Interviewer: The target is a thioesterase domain-containing protein: MGIWFKDYNLEAVNSMGKESMTGLLDILVTELGEDSLVGTMPVDHRTKQPFGLLHGGASCVLAESLGSIASNLVVDGSKYAAVGQCINANHIKSARSGLVTGYCKAIHLGKSSHVWEINIYNEDKALVCVSRLTMAIFEKR

The starting minibinder is: GREEARRLIEEMAALARRYLARRDVPDFARPIMRQFAKFLEEARRDPERAIRKAETYERGLRALVAVAGDDGGELRRQLRLLERLRRLR

This is the structural model for those sequences.
């Protein structure tokens, strides 16, 4: 179970974003670790900037999606909501085609906030984006 | 070698075309398989680079089997072929 609230599987994890930007961009969670998750996003016309490289904003969408999914898997969703509060990102190497892979790992899991590190790599294993996401945790009601 | 890599890539491409032609696959699986088909098109041109990338697509296919199921075994066959490709040096 690791840091997760339940014993989740990949079917459950990937169903969470189906009707959202995550589904629109074909973001797929491919692994769930004890304190981490891994997901991919295509580099194509939906995620490219005008000059044909992966848009830095699309990298942020991948990072935010993975961290938001992760926080919602950590909390008891019947009692708590997790929402994005702040993301910081540095864009390093480019990506032109194929997939980018994001590795989301827990840094801090507090009662009112979570901090995730999300590092994104292209298919040549070069670092495309280094990011940190803060999720705010609120009690429902 | 290189000739085996090309043979595996062609076999995988044929399977991908058959999968995408089926009417009974879930809608969400189609874009994932289309992305895999694009990888295979690039792999024809550069098999050695495809070998280096295979693990990423193998992870994606495993996730697809877990999420979508695999009636007829086509995805598991793709996985076996992709694993063989990855193991070529």
């Amino acid at each position: 179970m690791g840091i997760w609230f339940k014993d989740y599987n990949l079917e459950a994890v990937n169903s969470m974003g189906k009707e959202s930007m995550t589904g629109l961009l074909d973001i797929l969670v491919t692994e769930l670790g004890e304190d981490s998750l891994v997901g991919t996003m295509p580099v194509d016309h939906r995620t490219k900037q005008p000059f044909g490289l992966l848009h830095g904003g699309a990298s942020c969408v991948l990072a935010e999606s993975l961290g938001s999914i992760a926080s919602n898997l950590v909390v008891d969703g019947s009692k708590y909501a997790a929402v994005g509060q702040c993301i910081n990102a540095n864009h390093i190497k480019s990506a032109r085609s194929g997939l980018v892979t994001g590795y989301c790992k827990a840094i801090h899991l507090g009662k009112s906030s979570h901090v995730w590190e999300i590092n994104i790599y292209n298919e040549d294993k070069a670092l495309v984006c280094v990011s940190r996401l803060t999720m705010a945790i609120f009690e429902k009601r | 070698g290189r000739e085996e890599a090309r043979r595996l890539i062609e076999e995988m491409a044929a399977l991908a075309r058959r999968y995408l032609a089926r009417r009974d696959v879930p809608d969400f699986a189609r874009p994932i398989m289309r992305q895999f088909a694009k990888f295979l098109e690039e792999a024809r041109r550069d098999p050695e680079r495809a070998i280096r990338k295979a693990e990423t697509y193998e992870r994606g296919l495993r996730a697809l089997v877990a999420v979508a199921g695999d009636d007829g075994g086509e995805l598991r066959r793709q996985l076996r072929l992709l694993e063989r490709l990855r193991r070529l040096r």

Designer: Every structure and every change in binding here is a prediction, not a measurement.

Interviewer: Does Tyr57→Arg + Val67→Leu in the binder sacrifice binding strength?

Designer: Yes, a great deal of predicted strength is sacrificed, so the starting design remains the template, the best so far. Both positions are on helix 3. Tyr57 rests against target Leu99 and hydrogen-bonds to target Glu123, while Val67 meets target Leu10 and Glu11. The variant has no reliable placement, and I can't divide the blame between the mutations.

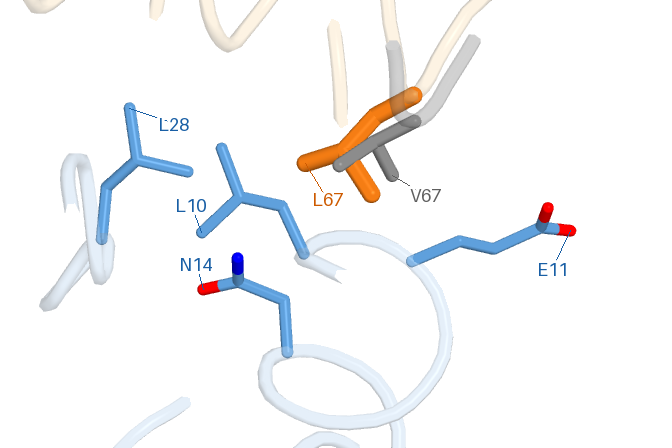
Val67→Leu overlaid on the template's pose, with the old side chain gray, the new one orange, and target residues including Leu10 and Glu11 blue. The close-ups each come from a single predicted structure, whose polar contacts are dashed; the text follows the consensus of the predictions, so the two can differ.

Interviewer: Give me a call on Lys53→Arg + Tyr57→Leu: keep, cut, or indifferent?

Designer: Cut; predicted binding worsens sharply. Lys53, on helix 3, forms a salt bridge with target Glu123. The new contacts are uncertain, but arginine preserves the charge, whereas leucine lacks tyrosine's ring and hydroxyl, so I suspect position 57.

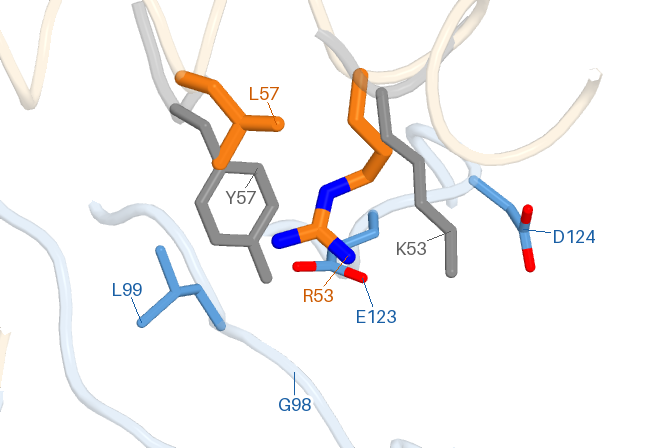
Lys53→Arg + Tyr57→Leu overlaid on the template's pose, near target Leu99, Glu123 and Asp124.

Interviewer: What does Lys53→Glu + Glu55→Tyr do to affinity for the target?

Designer: It greatly reduces predicted affinity, leaving no dependable bound structure. Glu55, also on helix 3, only grazes target Lys125 in the template. Reversing the charge at 53 would put an acid beside target Glu123, so repulsion is a plausible cause, though this step doesn't isolate it.

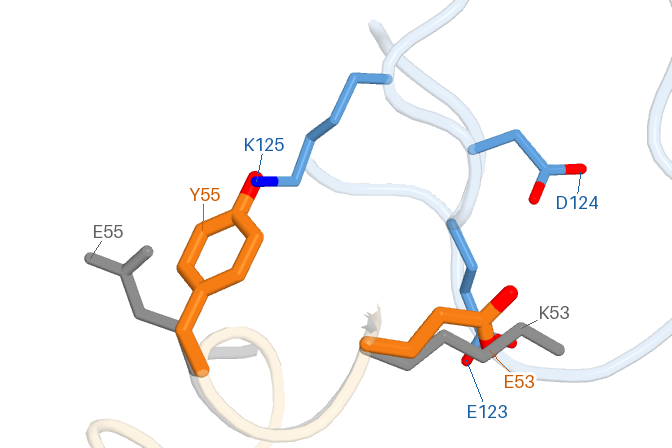
Lys53→Glu + Glu55→Tyr overlaid on the template's pose, near target Glu123, Asp124 and Lys125.

Interviewer: Does Arg49→Lys + Tyr57→Met retain, exceed, or fall short of the template's binding?

Designer: It falls far short in the prediction, and where it sits is unclear. Arg49, on helix 3, makes a salt bridge with target Asp124, which lysine could in principle preserve. Methionine cannot reproduce Tyr57's hydrogen bond, making it the likelier problem.

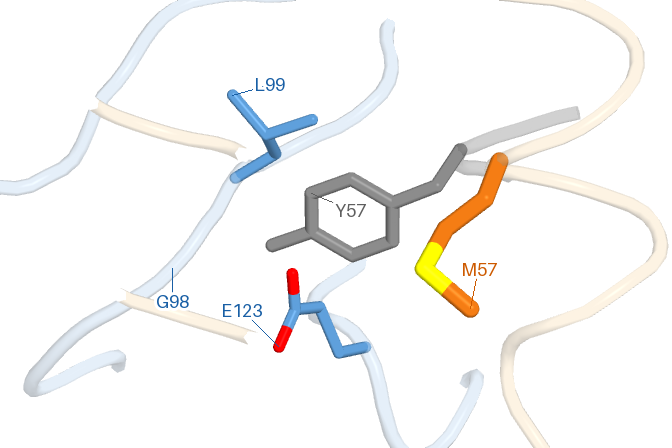
Tyr57→Met overlaid on the template's pose, near target Gly98, Leu99 and Glu123.

Interviewer: Is binding worse or better with Gln35→Leu + Arg59→Lys?

Designer: Much worse, as modelled. Gln35, on helix 2, touches target Leu99 and hydrogen-bonds to the backbone of target Gly98. Arg59, on helix 3, pairs with target Glu31. Leucine's side chain cannot hydrogen-bond, and lysine has less reach than arginine. Either could matter, and there is no trustworthy new structure to consult.

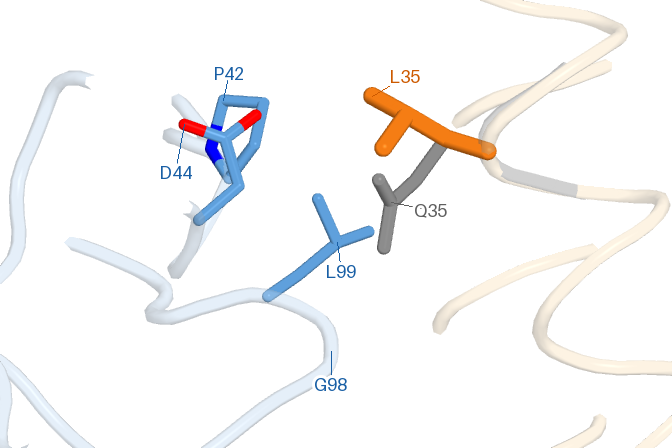
Gln35→Leu overlaid on the template's pose, near target Pro42, Gly98 and Leu99.

Interviewer: Is binding gained or reduced with Lys38→His + Ala63→Ser?

Designer: Computed binding is heavily reduced, with no convincing fit. Lys38, on helix 2, hardly reaches target Asp44, and Ala63, on helix 3, sits against target Thr30. These modest contacts don't explain so large a loss.

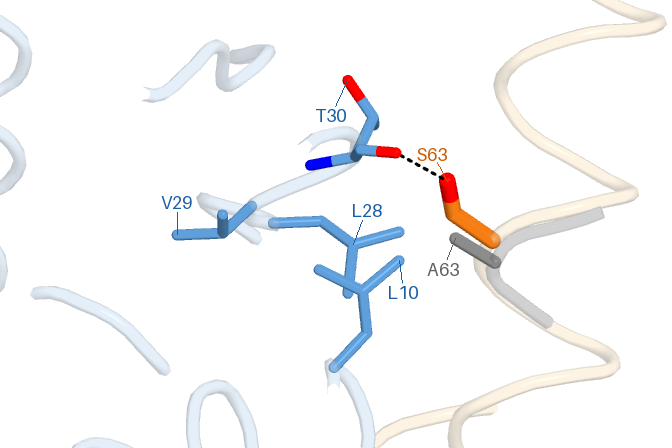
Ala63→Ser near target Leu10, Leu28, Val29 and Thr30.

Interviewer: Does Gly60→Pro sacrifice binding strength?

Designer: No, predicted strength improves, and this becomes the template. Gly60, on helix 3, scarcely touches target Leu28 and Thr30, whereas proline settles against Thr30. Binder Gln35 also gains contact with target Pro42, and binder Thr56 with target Glu123. Binder Arg49 loses its salt bridge, but binder Glu42 no longer sits near the like-charged Glu123. Proline usually strains a helix; here its ring may fill a gap and adjust how the binder sits.

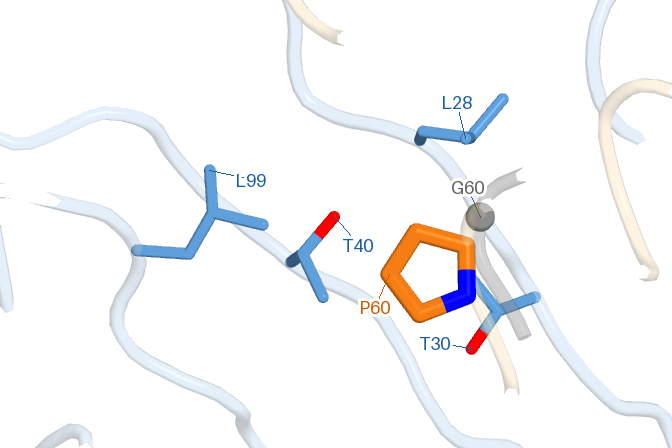
Gly60→Pro near target Leu28, Thr30, Thr40 and Leu99.

Interviewer: Your call on Tyr57→Ile + Ala63→Met: keep, cut, or indifferent?

Designer: Cut; expected binding worsens drastically, and no clear arrangement emerges. Isoleucine removes the ring beside target Leu99 and the hydroxyl available to target Glu123. Methionine may also crowd target Thr30, where the small alanine fits.

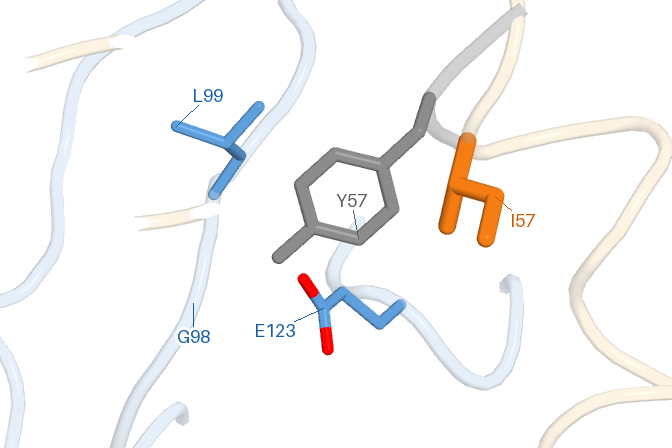
Tyr57→Ile overlaid on the template's pose, near target Gly98, Leu99 and Glu123.

Interviewer: What does Lys53→Ile + Thr56→Arg do to affinity?

Designer: It reduces predicted affinity. Ile53 still touches target Glu123 but cannot form the salt bridge. Along helix 3, Arg56 gives up threonine's contact with target Leu99, hydrogen-bonds to target Tyr103, and lies against target Glu123 and Lys125. Binder Arg49 regains its salt bridge, while binder Arg59 loses packing against target Glu31. The new contacts apparently don't repay the losses.

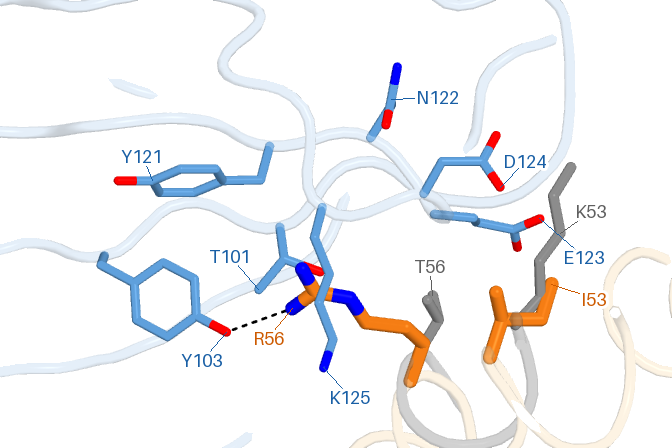
Lys53→Ile + Thr56→Arg near target Tyr103, Glu123, Asp124 and Lys125.

Interviewer: Does Tyr57→Met alone retain, exceed, or fall short of the template's binding?

Designer: Its modelled binding falls far short, and it cannot be placed with confidence. This step isolates position 57. I infer that a flexible hydrophobic chain cannot replace tyrosine's combination of a flat ring against target Leu99 and a hydrogen bond to target Glu123.

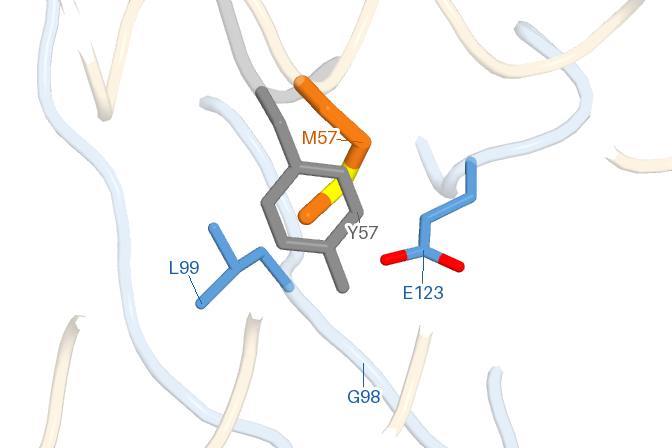
Tyr57→Met overlaid on the template's pose, near target Gly98, Leu99 and Glu123.

Interviewer: Is binding worse or better with Arg59→Glu?

Designer: Far worse, by prediction. In this template Arg59 lies across target Thr30, Glu31 and Val38, forming a salt bridge with Glu31 and a hydrogen bond with target Tyr103. Glutamate's contacts are unresolved, but it is shorter and oppositely charged, so it probably turns attraction to Glu31 into repulsion.

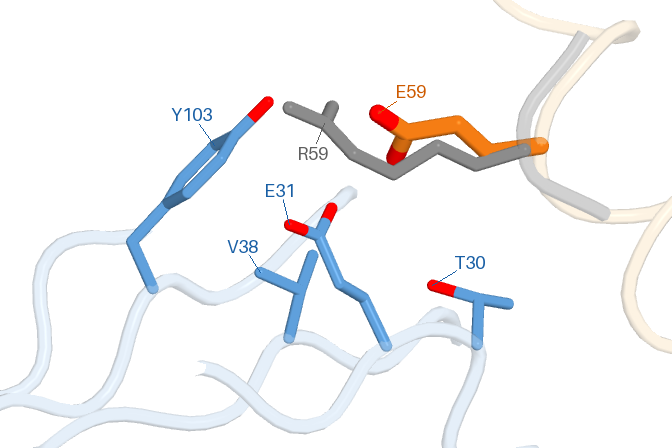
Arg59→Glu near target Thr30, Glu31, Val38 and Tyr103.

Interviewer: Is binding gained or reduced with Thr56→Asn + Pro60→Gln?

Designer: Neither; predicted binding is about the same, so the template stays. Asn56 leaves target Leu99 and hydrogen-bonds to the backbone of target Glu123. Gln60 trades target Thr30 for contact with Leu99 and a hydrogen bond to target Thr40. Elsewhere, packing is gained at target Leu10, Asn14 and Leu28 and lost at target Pro42 and Glu31. The exchanges seem to balance.

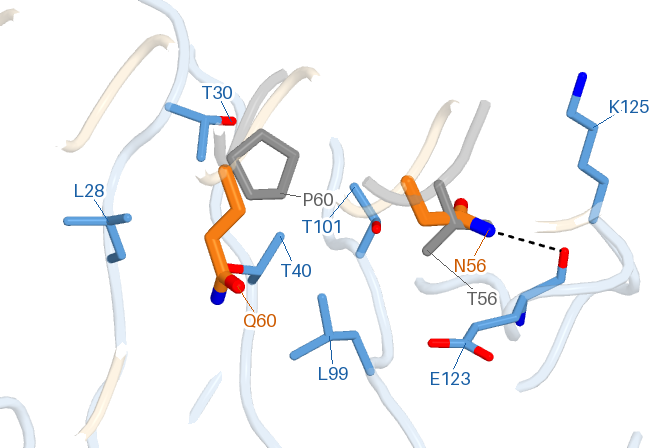
Thr56→Asn + Pro60→Gln near target Thr30, Thr40, Leu99 and Glu123.

Interviewer: Does Pro31→Arg + Ile32→Val sacrifice binding strength?

Designer: No, computed strength improves greatly, and both mutations enter the template. On helix 2, Pro31 simply touches target Asp26. Arginine adds a salt bridge to it, a hydrogen bond to the backbone of target Gly23, and packing against target Leu28. Val32 keeps little of isoleucine's contact with Leu28. Binder Phe28 also reaches target Asn14, while binder Gln35 leaves target Pro42. The charge pairing is an appealing explanation, but neither mutation is tested alone.

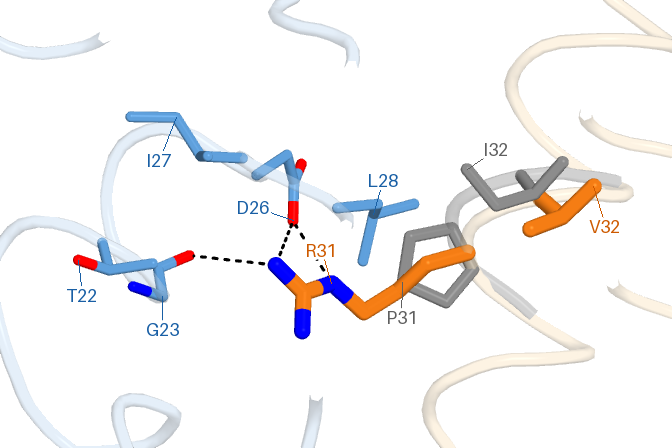
Pro31→Arg + Ile32→Val near target Gly23, Asp26 and Leu28, with the old binder overlaid on the new pose.

Interviewer: Give me a call on Gln35→Tyr + Tyr57→Leu: keep, cut, or indifferent?

Designer: Cut; predicted binding worsens severely, with no credible docked arrangement. Both original residues touch target Leu99. Losing Tyr57 could be enough, judging from the lone methionine mutation, although a bulky ring at 35 may contribute.

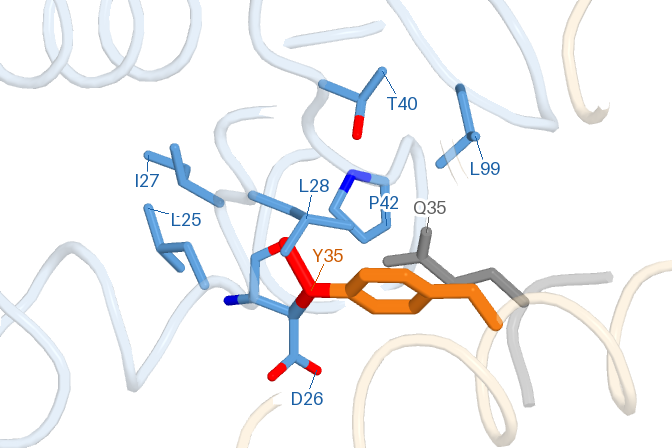
Gln35→Tyr near target Asp26, Thr40, Pro42 and Leu99.

Interviewer: What does Lys53→Glu + Tyr57→Gln do to affinity?

Designer: It reduces expected affinity steeply and leaves the placement uncertain. Lys53 now touches target Glu123 and forms its salt bridge with target Asp124, so glutamate would face an acidic loop. Glutamine can hydrogen-bond but lacks Tyr57's broad packing surface. Both mutations plausibly hurt.

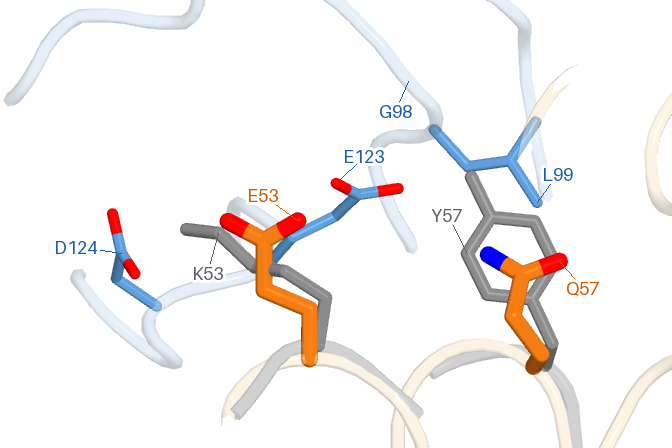
Lys53→Glu + Tyr57→Gln overlaid on the template's pose, near target Leu99, Glu123 and Asp124.

Interviewer: Does Arg31→Ile + Pro60→Thr retain, exceed, or fall short of the template's binding?

Designer: It is predicted to fall far short, without a well-defined complex. Isoleucine cannot supply Arg31's salt bridge to target Asp26 or its hydrogen bond to target Gly23. Threonine replaces the proline against target Thr30. Glutamine is tolerated at 60 alongside Asn56, so I lean toward blaming position 31, but threonine may behave differently.

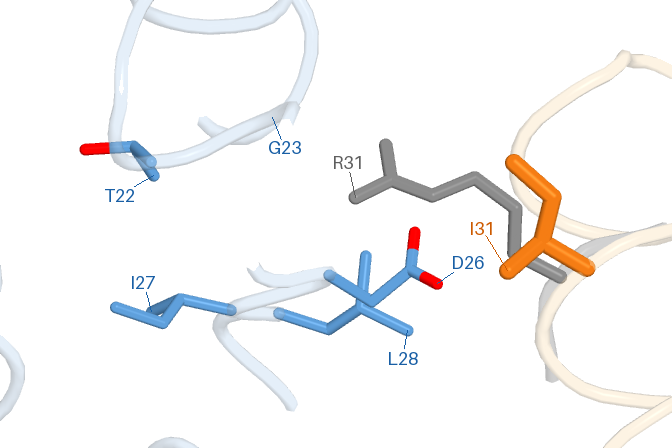
Arg31→Ile overlaid on the template's pose, near target Gly23, Asp26 and Leu28.

Interviewer: Is binding worse or better with Glu55→Asp + Val67→Ser?

Designer: Better, as modelled, and this becomes the template. Glu55 by now forms a salt bridge with target Lys125, which the shorter aspartate preserves. Ser67 gives up valine's packing against target Leu10 and Glu11 and finds no lasting partner, while binder Phe28 gains contact with Leu10. The smaller residue may make room for that ring, but the contacts don't settle why the pair helps.

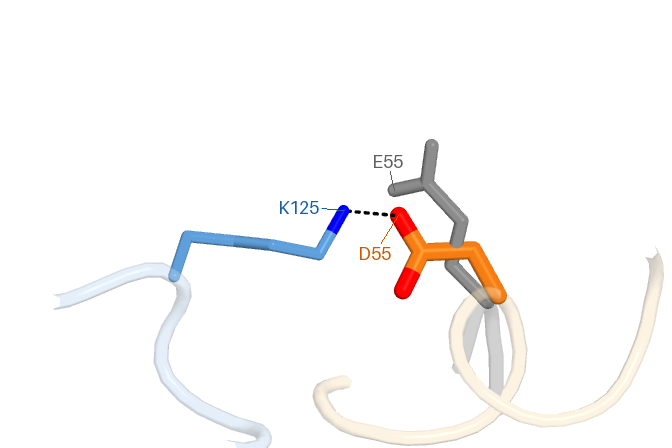
Glu55→Asp beside target Lys125.

Interviewer: Is binding gained or reduced with Phe28→Ser + Arg59→Asp?

Designer: Predicted binding is greatly reduced. Phe28, on helix 2, nestles among target Leu10, Asn14 and Leu28, and serine holds none of them. Asp59 touches only target Thr30, losing arginine's contacts with target Glu31, Val38 and Tyr103. Binder Asp27, Arg31 and Lys53 also lose interactions, suggesting that both helices loosen.

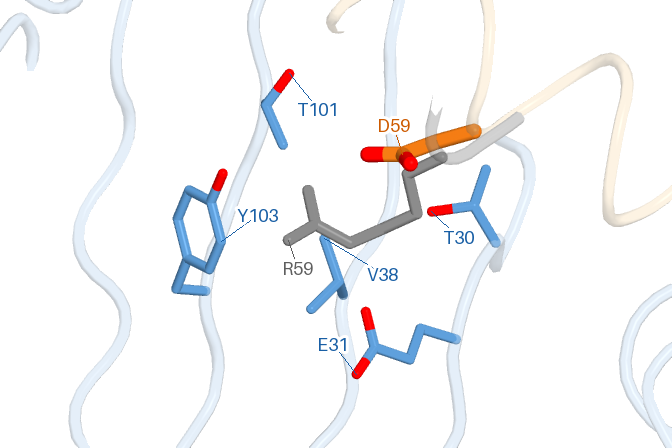
Arg59→Asp near target Thr30, Glu31, Val38 and Tyr103.

Interviewer: Which design is best overall?

Designer: The one carrying Pro31→Arg + Ile32→Val + Glu55→Asp + Gly60→Pro + Val67→Ser. It is predicted to bind far better than the start, with a confidently modelled interface. Its sequence is: GREEARRLIEEMAALARRYLARRDVPDFARRVMRQFAKFLEEARRDPERAIRKADTYERPLRALVASAGDDGGELRRQLRLLERLRRLR

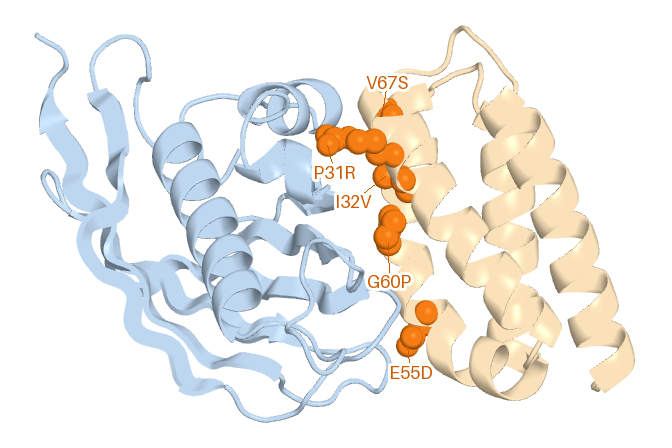
The final complex, with the target pale blue, the binder pale orange, and side chains that differ from the start as orange spheres.

Interviewer: What does this target want from a binder?

Designer: The predictions favor close packing bordered by matched charges. The clearest evidence is on helix 3: tyrosine at 57 for target Leu99 and Glu123, arginine at 59 for target Glu31 and Tyr103, and proline over glycine at 60 for target Thr30.

Paired mutations give less direct support for arginine at 31 facing target Asp26, a positive side chain at 53 facing target Glu123 and Asp124, and an acid at 55 facing target Lys125. They also suggest a large hydrophobic group at binder position 28 for target Leu10 and Leu28, and keeping binder Gln35, a compact residue at 56 and alanine at 63. Position 67 needs no steady contact.

The predictions disfavor replacing Tyr57 with any of the nonaromatic residues tried, putting acids at 53 or 59, and trading a salt bridge for a purely hydrophobic side chain.